# Designing a minibinder for a SnoaL-like protein

The target is a SnoaL-like domain-containing protein from Pseudomonadota.

Target sequence: MNPPHHFPTPEDAERAFYDALSAGDTDALMAIWAEDEDVVCVHPTGVQLMGSDPIRESWRSIFASARLRVTPEPVAHWQGMLLSIHHLVETLFVGDDPAPHGPLHVTHVYSRGAHGWRLVSRHASAAGEQAETAEPAASHTLH

Starting binder: MPSRSVSELFRELREEYREARERGEDVDEMIAEFLEEEPLPPLMQLLAPANPSEQQRYLARYFERRLRRRQ

In silico complex, binder last:
């Protein structure tokens, strides 16, 4: 099955993203990203990759190093006419190792362009266990 | 770009880790110094925690697991 360049819904683009991760298919993965120099991917260590070339090289190296199986769990989403923001929790398995990595808190931002929905930003961070213990006890947000 | 690839530097660290472990030396400082000066390989950028001390422990565990599998 050839990866399509047309994602009619942001959910279609999201499904294609996780299919490409599971397949270790760099070309399929990069087809989901917008062809805009403003695309961004941030890995859990805080490394920020700006632009298609660094993002491609990073994922190529990842796929060359190990097979991934990623289980995304949708948590929340916000959708406008031109933007869709998806919040997920990812559990990752690497190669034949049965021990899970993660969970990762992931935000994907999709934008609607002339050729359908495309990924413009991915931000992944470790589950907030560390951030939650360092955060002051609940504060009420008035906005 | 570094004069050596990220993969070569990481492989060298793994070899130094093994040798230091065989000599009974403190490997924690070696990993900490590497992390201050060198980028992690992209797979580790995806998998490792963001906190530096947790990264150090993660890498130590990663190297130990790899050493055991080779035996």
């Amino acid at each position: 099955m050839n990866p399509p360049h047309h994602f009619p819904t942001p959910e279609d683009a999201e499904r294609a993203f996780y299919d490409a991760l599971s397949a270790g298919d760099t070309d399929a993965l990069m087809a989901i990203w917008a062809e805009d120099e403003d695309v961004v991917c941030v890995h859990p260590t805080g490394v920020q990759l700006m632009g298609s070339d660094p993002i491609r090289e990073s994922w190529r190296s990842i796929f060359a190093s190990a097979r991934l199986r990623v289980t995304p769990e949708p948590v929340a989403h916000w959708q406008g006419m031109l933007l869709s923001i998806h919040h997920l929790v990812e559990t990752l398995f690497v190669g034949d190792d049965p021990a899970p990595h993660g969970p990762l808190h992931v935000t994907h931002v999709y934008s609607r362009g002339a050729h359908g929905w495309r990924l413009v930003s991915r931000h992944a961070s470790a589950a907030g266990e560390q951030a939650e213990t360092a955060e002051p006890a609940a504060s009420h947000t008035l906005h | 770009m570094p004069s050596r690839s990220v993969s070569e530097l990481f492989r060298e660290l793994r070899e130094e880790y093994r040798e230091a472990r065989e000599r009974g030396e403190d490997v924690d400082e070696m990993i900490a110094e590497f992390l201050e000066e060198e980028p992690l390989p992209p797979l580790m950028q995806l998998l490792a925690p963001a906190n530096p001390s947790e990264q150090q422990r993660y890498l130590a565990r990663y190297f130990e697991r790899r050493l055991r599998r080779r035996q």

All structures and binding effects described here come from prediction rather than measurement.

## Mutant 1

Problem: How does L46Y + E54R compare with the parent, the best design so far?

Solution: Predicted binding is greatly reduced, and the mutant cannot be placed reliably on the target. The parent's L46, in helix 3, rests against target W59, I62 and L92, while its E54, in helix 4, only grazes target Q130. Tyrosine may be too bulky and polar for leucine's hydrophobic site.

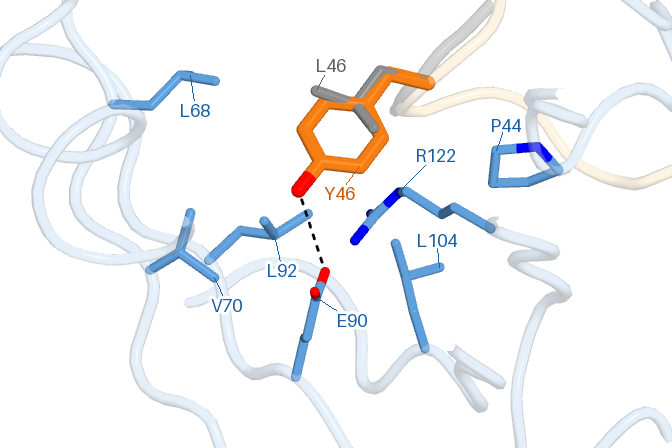
L46Y near target L68, L92 and L104, with the old side chain gray, the new one orange and target residues blue. The close-ups each come from a single predicted structure, whose polar contacts are dashed; the text counts only contacts that most of the models share.

## Mutant 2

Problem: What does A48Y + E54R do?

Solution: Computed binding goes down, with no dependable pose. Binder A48 sits in a loop, brushing target P44 and T45. A large ring might crowd that spot, but the E54R charge reversal could also be responsible.

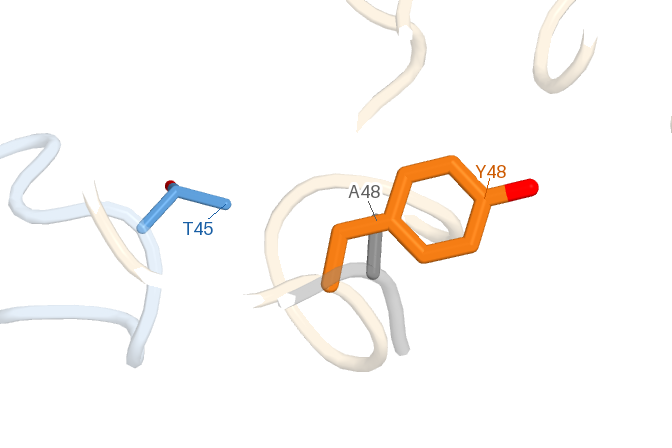
A48Y beside target T45.

## Mutant 3

Problem: How does L46P + E54K fare?

Solution: It is predicted to destabilize the complex severely. Its pose is uncertain, but proline probably distorts helix 3 and cannot reach as far toward target W59, I62 and L92. Lysine's effect near target Q130 cannot be separated out.

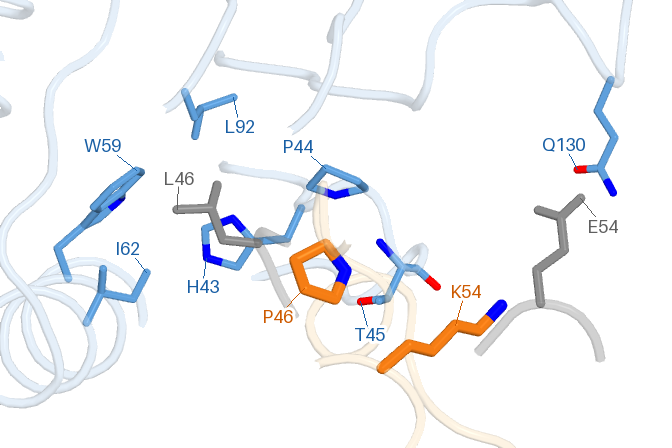
L46P + E54K overlaid on the parent's pose, near target W59, I62, L92 and Q130.

## Mutant 4

Problem: What follows from L46Q + E54D?

Solution: The mutant ranks far lower, and its placement is unresolved. Aspartate keeps the charge at binder position 54, so suspicion falls on glutamine, whose polar amide would suit leucine's greasy surroundings poorly.

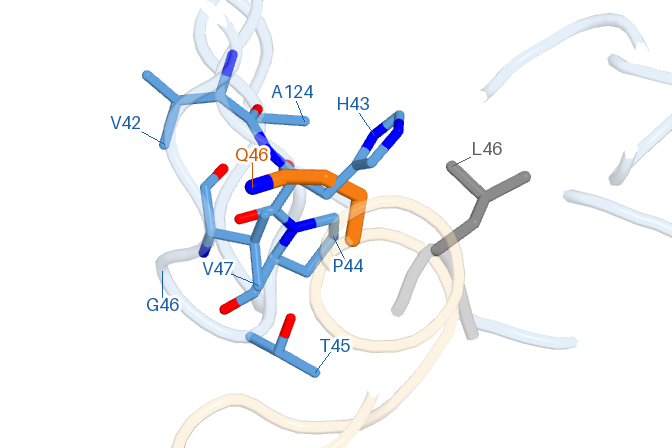
L46Q overlaid on the parent's pose, near target H43, P44 and T45.

## Mutant 5

Problem: How does L43V + A50P affect the complex?

Solution: It is expected to reduce affinity, and no trustworthy pose emerges. The parent's L43, in helix 3, touches target S65 and A66, and its loop residue A50 lies against target T45. Valine shortens the first side chain and proline constrains the loop; either could matter.

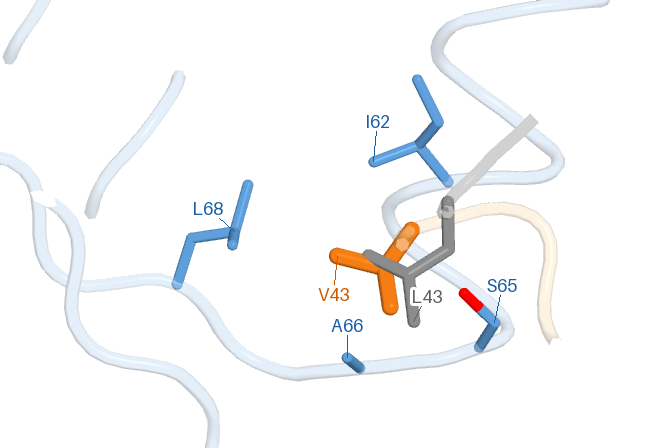
L43V among target I62, S65, A66 and L68.

## Mutant 6

Problem: What is the effect of A50S + Q55L?

Solution: Predicted binding is reduced, leaving the binder's position unclear. Binder A50 contacts target T45, and Q55, in helix 4, skims it. Making the former polar and the latter nonpolar may upset that fit.

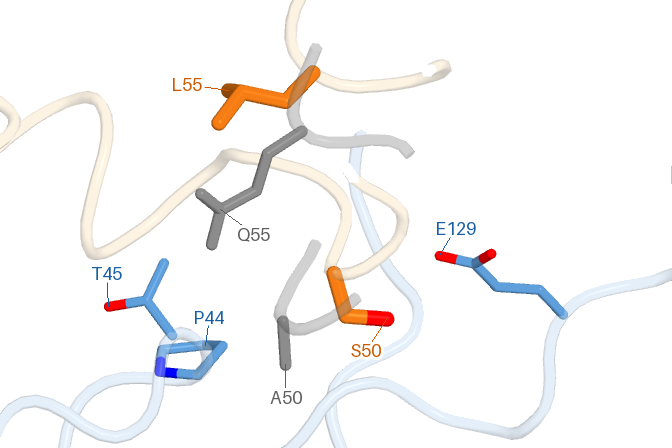
A50S + Q55L near target P44, T45 and E129.

## Mutant 7

Problem: Where does L46M + R65G rank?

Solution: It ranks lower, without a reliable pose. Methionine is hydrophobic but lacks leucine's branched shape. Glycine removes the salt bridge from binder R65 to target D97 and may loosen helix 4. The drop is milder than with the other L46 substitutions, perhaps because methionine resembles leucine most.

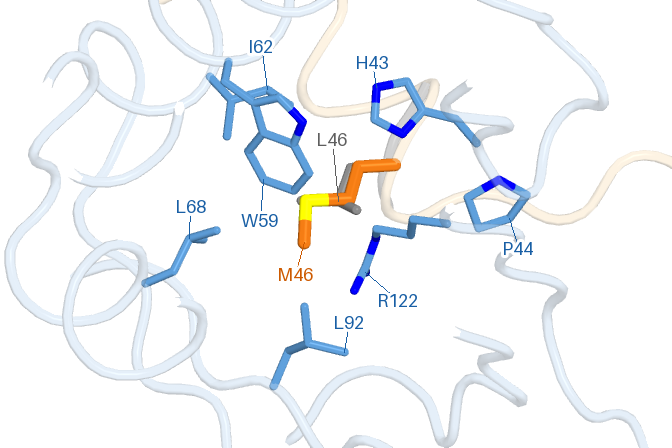
L46M among target W59, I62 and L92.

## Mutant 8

Problem: What happens with Q45N + P49R?

Solution: Computed binding falls sharply, and the pose becomes uncertain. The parent's Q45, in helix 3, contacts target H43 and V47 and hydrogen-bonds with T45, which its P49 just grazes. Shorter asparagine may miss those contacts, while losing proline could slacken the adjoining loop.

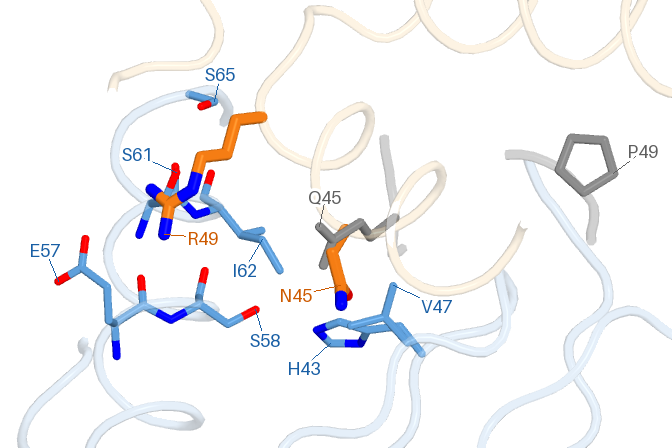
Q45N + P49R overlaid on the parent's pose, near target H43, V47 and I62.

## Mutant 9

Problem: How does L43V + L47I compare with the parent?

Solution: Predicted binding is improved, and this mutant becomes the parent. Binder L43 touched target S65 and A66; V43 nestles among I62, A66, L68 and V94, with a backbone hydrogen bond to S65. Also in helix 3, I47 keeps leucine's contact with target H101 but gives up V94.

Binder S5 now meets target S65, and V6 touches A66 and bonds backbone to backbone with S65. Binder Q45 loses target V47 and part of its hydrogen bonding to T45. Compact valine may seat the helix better, though neither substitution is tested alone. Its presence here suggests that A50P hurt mutant 5.

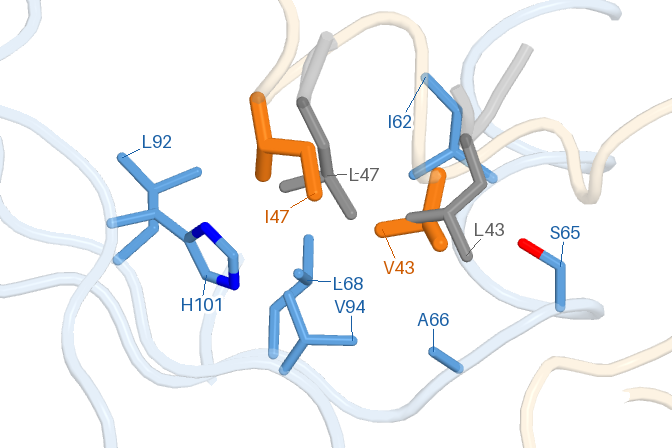
L43V + L47I near target I62, A66, L68, V94 and H101.

## Mutant 10

Problem: What does A50P + Q55R do?

Solution: It is expected to reduce affinity greatly, and no clear pose results. In this parent, A50 touches target T45 and forms a backbone hydrogen bond with P44. Proline lacks the amide hydrogen for that bond, a plausible cost. Arginine also adds bulk and charge beside target T45.

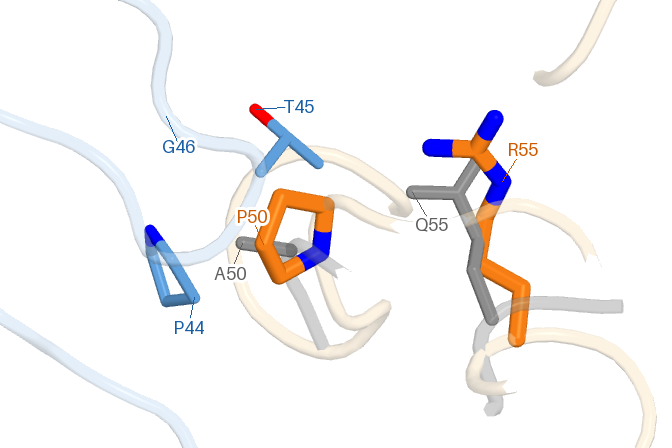
A50P + Q55R beside target P44, T45 and G46.

## Mutant 11

Problem: How does E54R + Q55R fare?

Solution: The mutant ranks far lower and cannot be positioned with confidence. The parent's E54 lies against the like-charged target E129, so arginine might seem a natural partner. Its Q55 only brushes target T45. These contacts do not explain the decline.

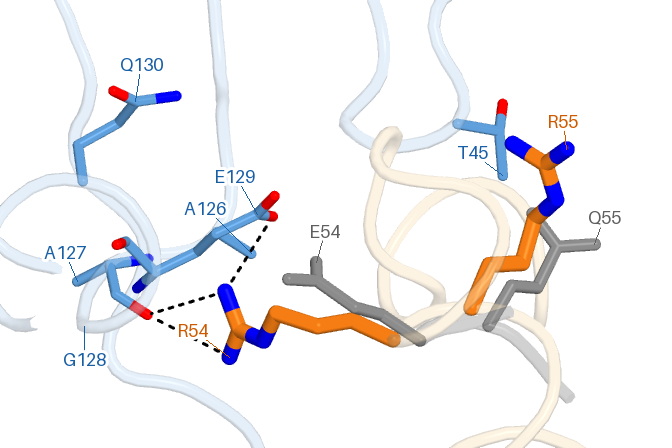
E54R + Q55R near target T45, E129 and Q130.

## Mutant 12

Problem: What follows from P42M + V43Y?

Solution: It is predicted to destabilize the complex strongly, leaving no dependable pose. Binder P42, in helix 3, lies against target S61, I62 and S65, next to the snugly enclosed V43. Both replacements are larger and probably overcrowd this surface.

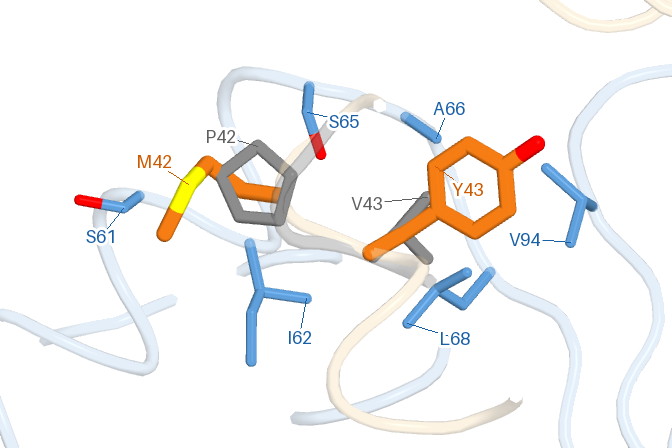
P42M + V43Y near target S61, I62, S65 and L68.

## Mutant 13

Problem: What is the effect of R61M + R65N?

Solution: Computed binding goes down steeply, with the placement unresolved. In the parent's helix 4, R61 forms a salt bridge with target E132, and R65 with target D97. Neutral replacements cannot make these charge pairs, which likely contributes.

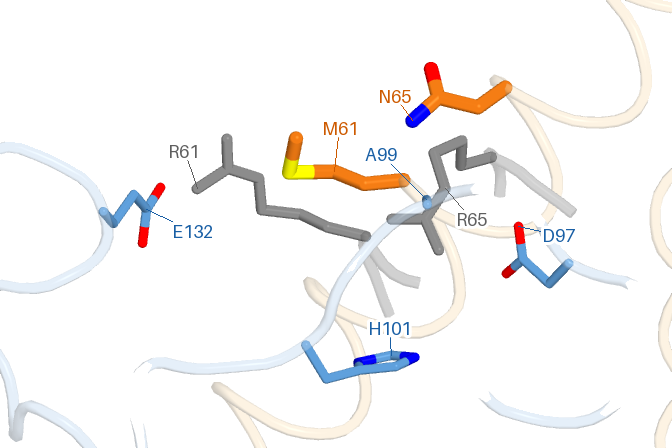
R61M + R65N overlaid on the parent's pose, near target D97 and E132.

## Mutant 14

Problem: Where does Y58N + R61K rank?

Solution: It ranks much lower, and its pose is unreliable. The parent's Y58, in helix 4, both leans on and hydrogen-bonds to target H101; asparagine is probably too short to do the same. Lysine keeps the charge facing target E132, though with different geometry.

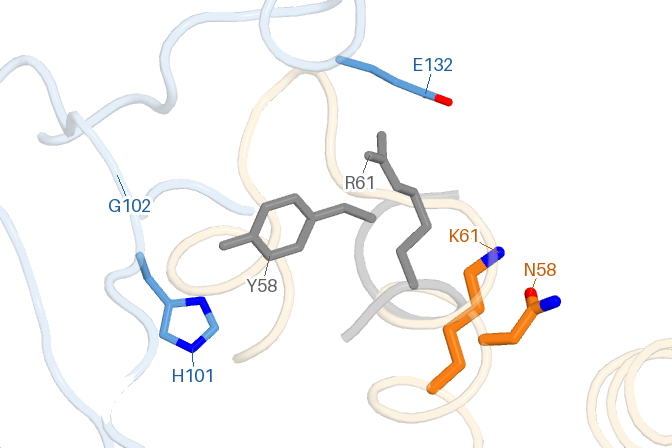
Y58N + R61K overlaid on the parent's pose, near target H101 and E132.

## Mutant 15

Problem: How does S5T + M44F affect the complex?

Solution: It is expected to enhance affinity, and both substitutions are carried forward. Near the binder's N terminus, T5 touches target S65 as serine did. In helix 3, F44 only grazes target T45, like methionine before it. Binder Y62 gains a hydrogen bond to target D97, which may help, but the substituted residues' contacts offer no explanation.

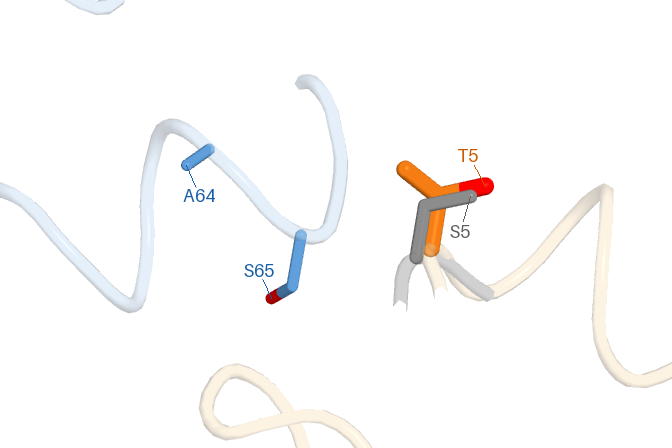
S5T beside target A64 and S65.

## Mutant 16

Problem: What happens with D26S + E33R?

Solution: Computed binding goes up, making this mutant the parent. Neither binder position, 26 in a loop or 33 in helix 2, contacts the target consistently before or after, and the bond from binder Y62 to target D97 disappears. Contacts do not account for the gain; a less negative binder might better suit this acidic target.

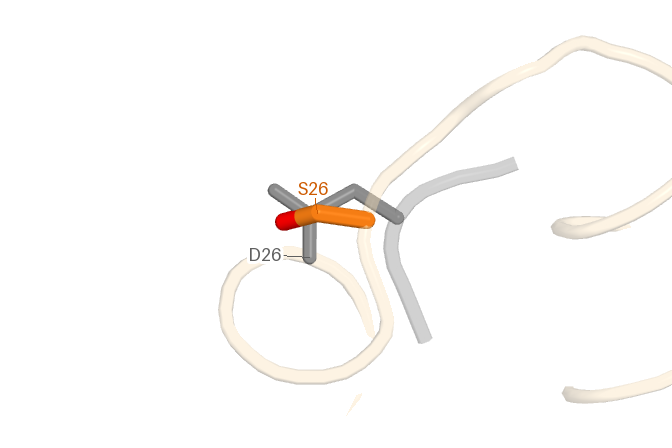
D26S, with no target residue near enough to draw.

## Mutant 17

Problem: How does S7P + F63Y fare?

Solution: Predicted binding is greatly reduced. Binder position 7, in helix 1, goes from no lasting contact to brushing target S65, while position 63, in helix 4, stays off the interface. Binder I47 picks up target V94, but the backbone bonds from binder Q45 to target T45 and binder A50 to target P44 vanish. Proline or the added hydroxyl may disturb the binder's fold.

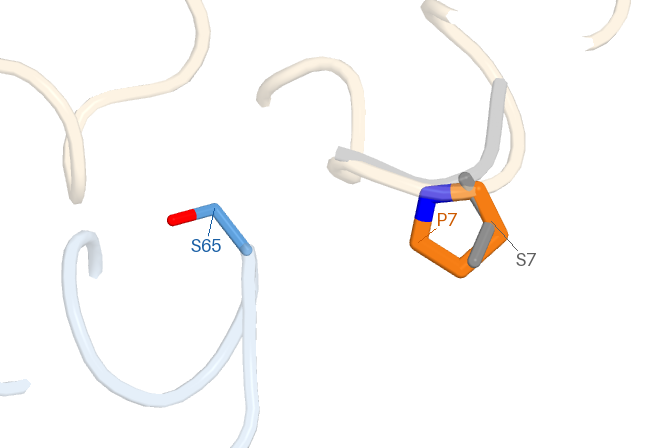
S7P beside target S65.

## Mutant 18

Problem: What does E37G + R70A do?

Solution: The mutant ranks lower. Binder position 37, in helix 2, remains off the interface, and A70, in helix 4, loses arginine's faint contact with target D96. Binder Y62 gains contact and a hydrogen bond with target D97. However, binder Q45 leaves target H43, and the backbone bonds to target T45 and P44 break. Glycine may weaken helix 2 and shift the interface indirectly.

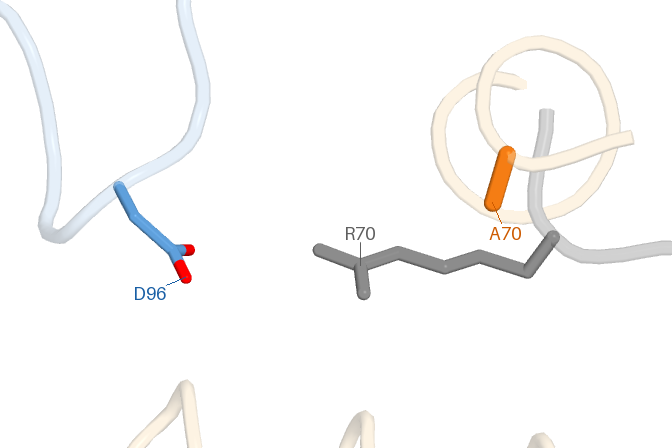
R70A near target D96.

## Mutant 19

Problem: What follows from I47S + A60R?

Solution: It is predicted to destabilize the complex greatly. Binder S47 still touches target H101, and position 60, in helix 4, has no persistent contact either way. Binder Y62 gains its bond to target D97, while Q45 loses its backbone bond to target T45. Small, polar serine probably covers this site less well than leucine or isoleucine, though A60R may contribute.

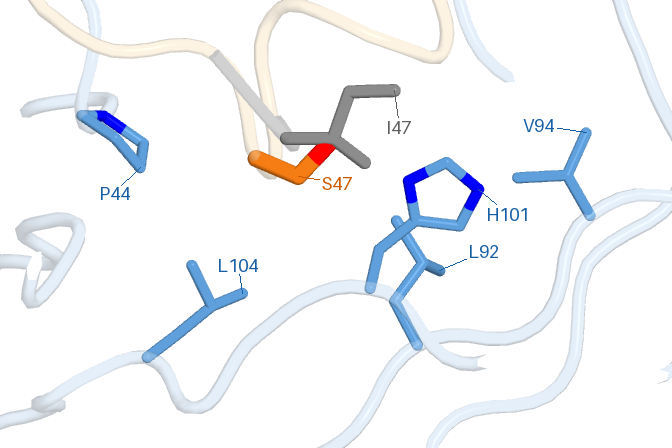
I47S near target L92, V94, H101 and L104.

## The final design

Mutant 16 is the best overall, ranking far above the starting binder with a confidently predicted interface. It carries S5T + D26S + E33R + L43V + M44F + L47I.

Final binder: MPSRTVSELFRELREEYREARERGESVDEMIARFLEEEPLPPVFQLIAPANPSEQQRYLARYFERRLRRRQ

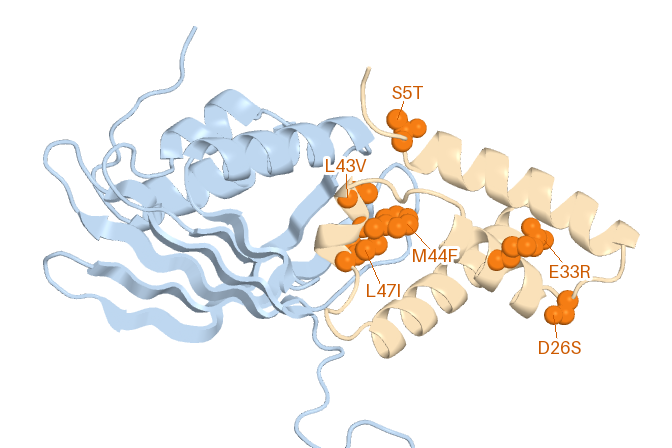
The final complex, with the target pale blue, the binder pale orange and side chains that differ from the start as orange spheres.

## What this target wants from a binder

Because substitutions come in pairs, single-position preferences are inferences. The predictions favor a closely fitted, hydrophobic helix 3: P42 against target S61, I62 and S65; compact V43 among I62, A66, L68 and V94; L46 against H43, W59, I62 and L92; and a branched aliphatic residue at 47 beside H101.

Around that core, they favor backbone hydrogen bonds from binder V6 and V43 to target S65, Q45 to T45, and A50 to P44. The last two are worth guarding, since one or both disappear in mutants 17 to 19.

Helix 4 appears to need aromatic and positive side chains. In the final model, binder Y58 and Y62 meet target H101, and R66 and R69 form salt bridges with target D97. Arginine also looks worth keeping at binder positions 61 and 65.

The predictions argue against bulky residues at binder positions 42, 43 and 48, replacing L46, shrinking Q45 or Y58, serine at 47, and proline at 7 or 50. Every mutant altering binder E54 or Q55 also ranks lower.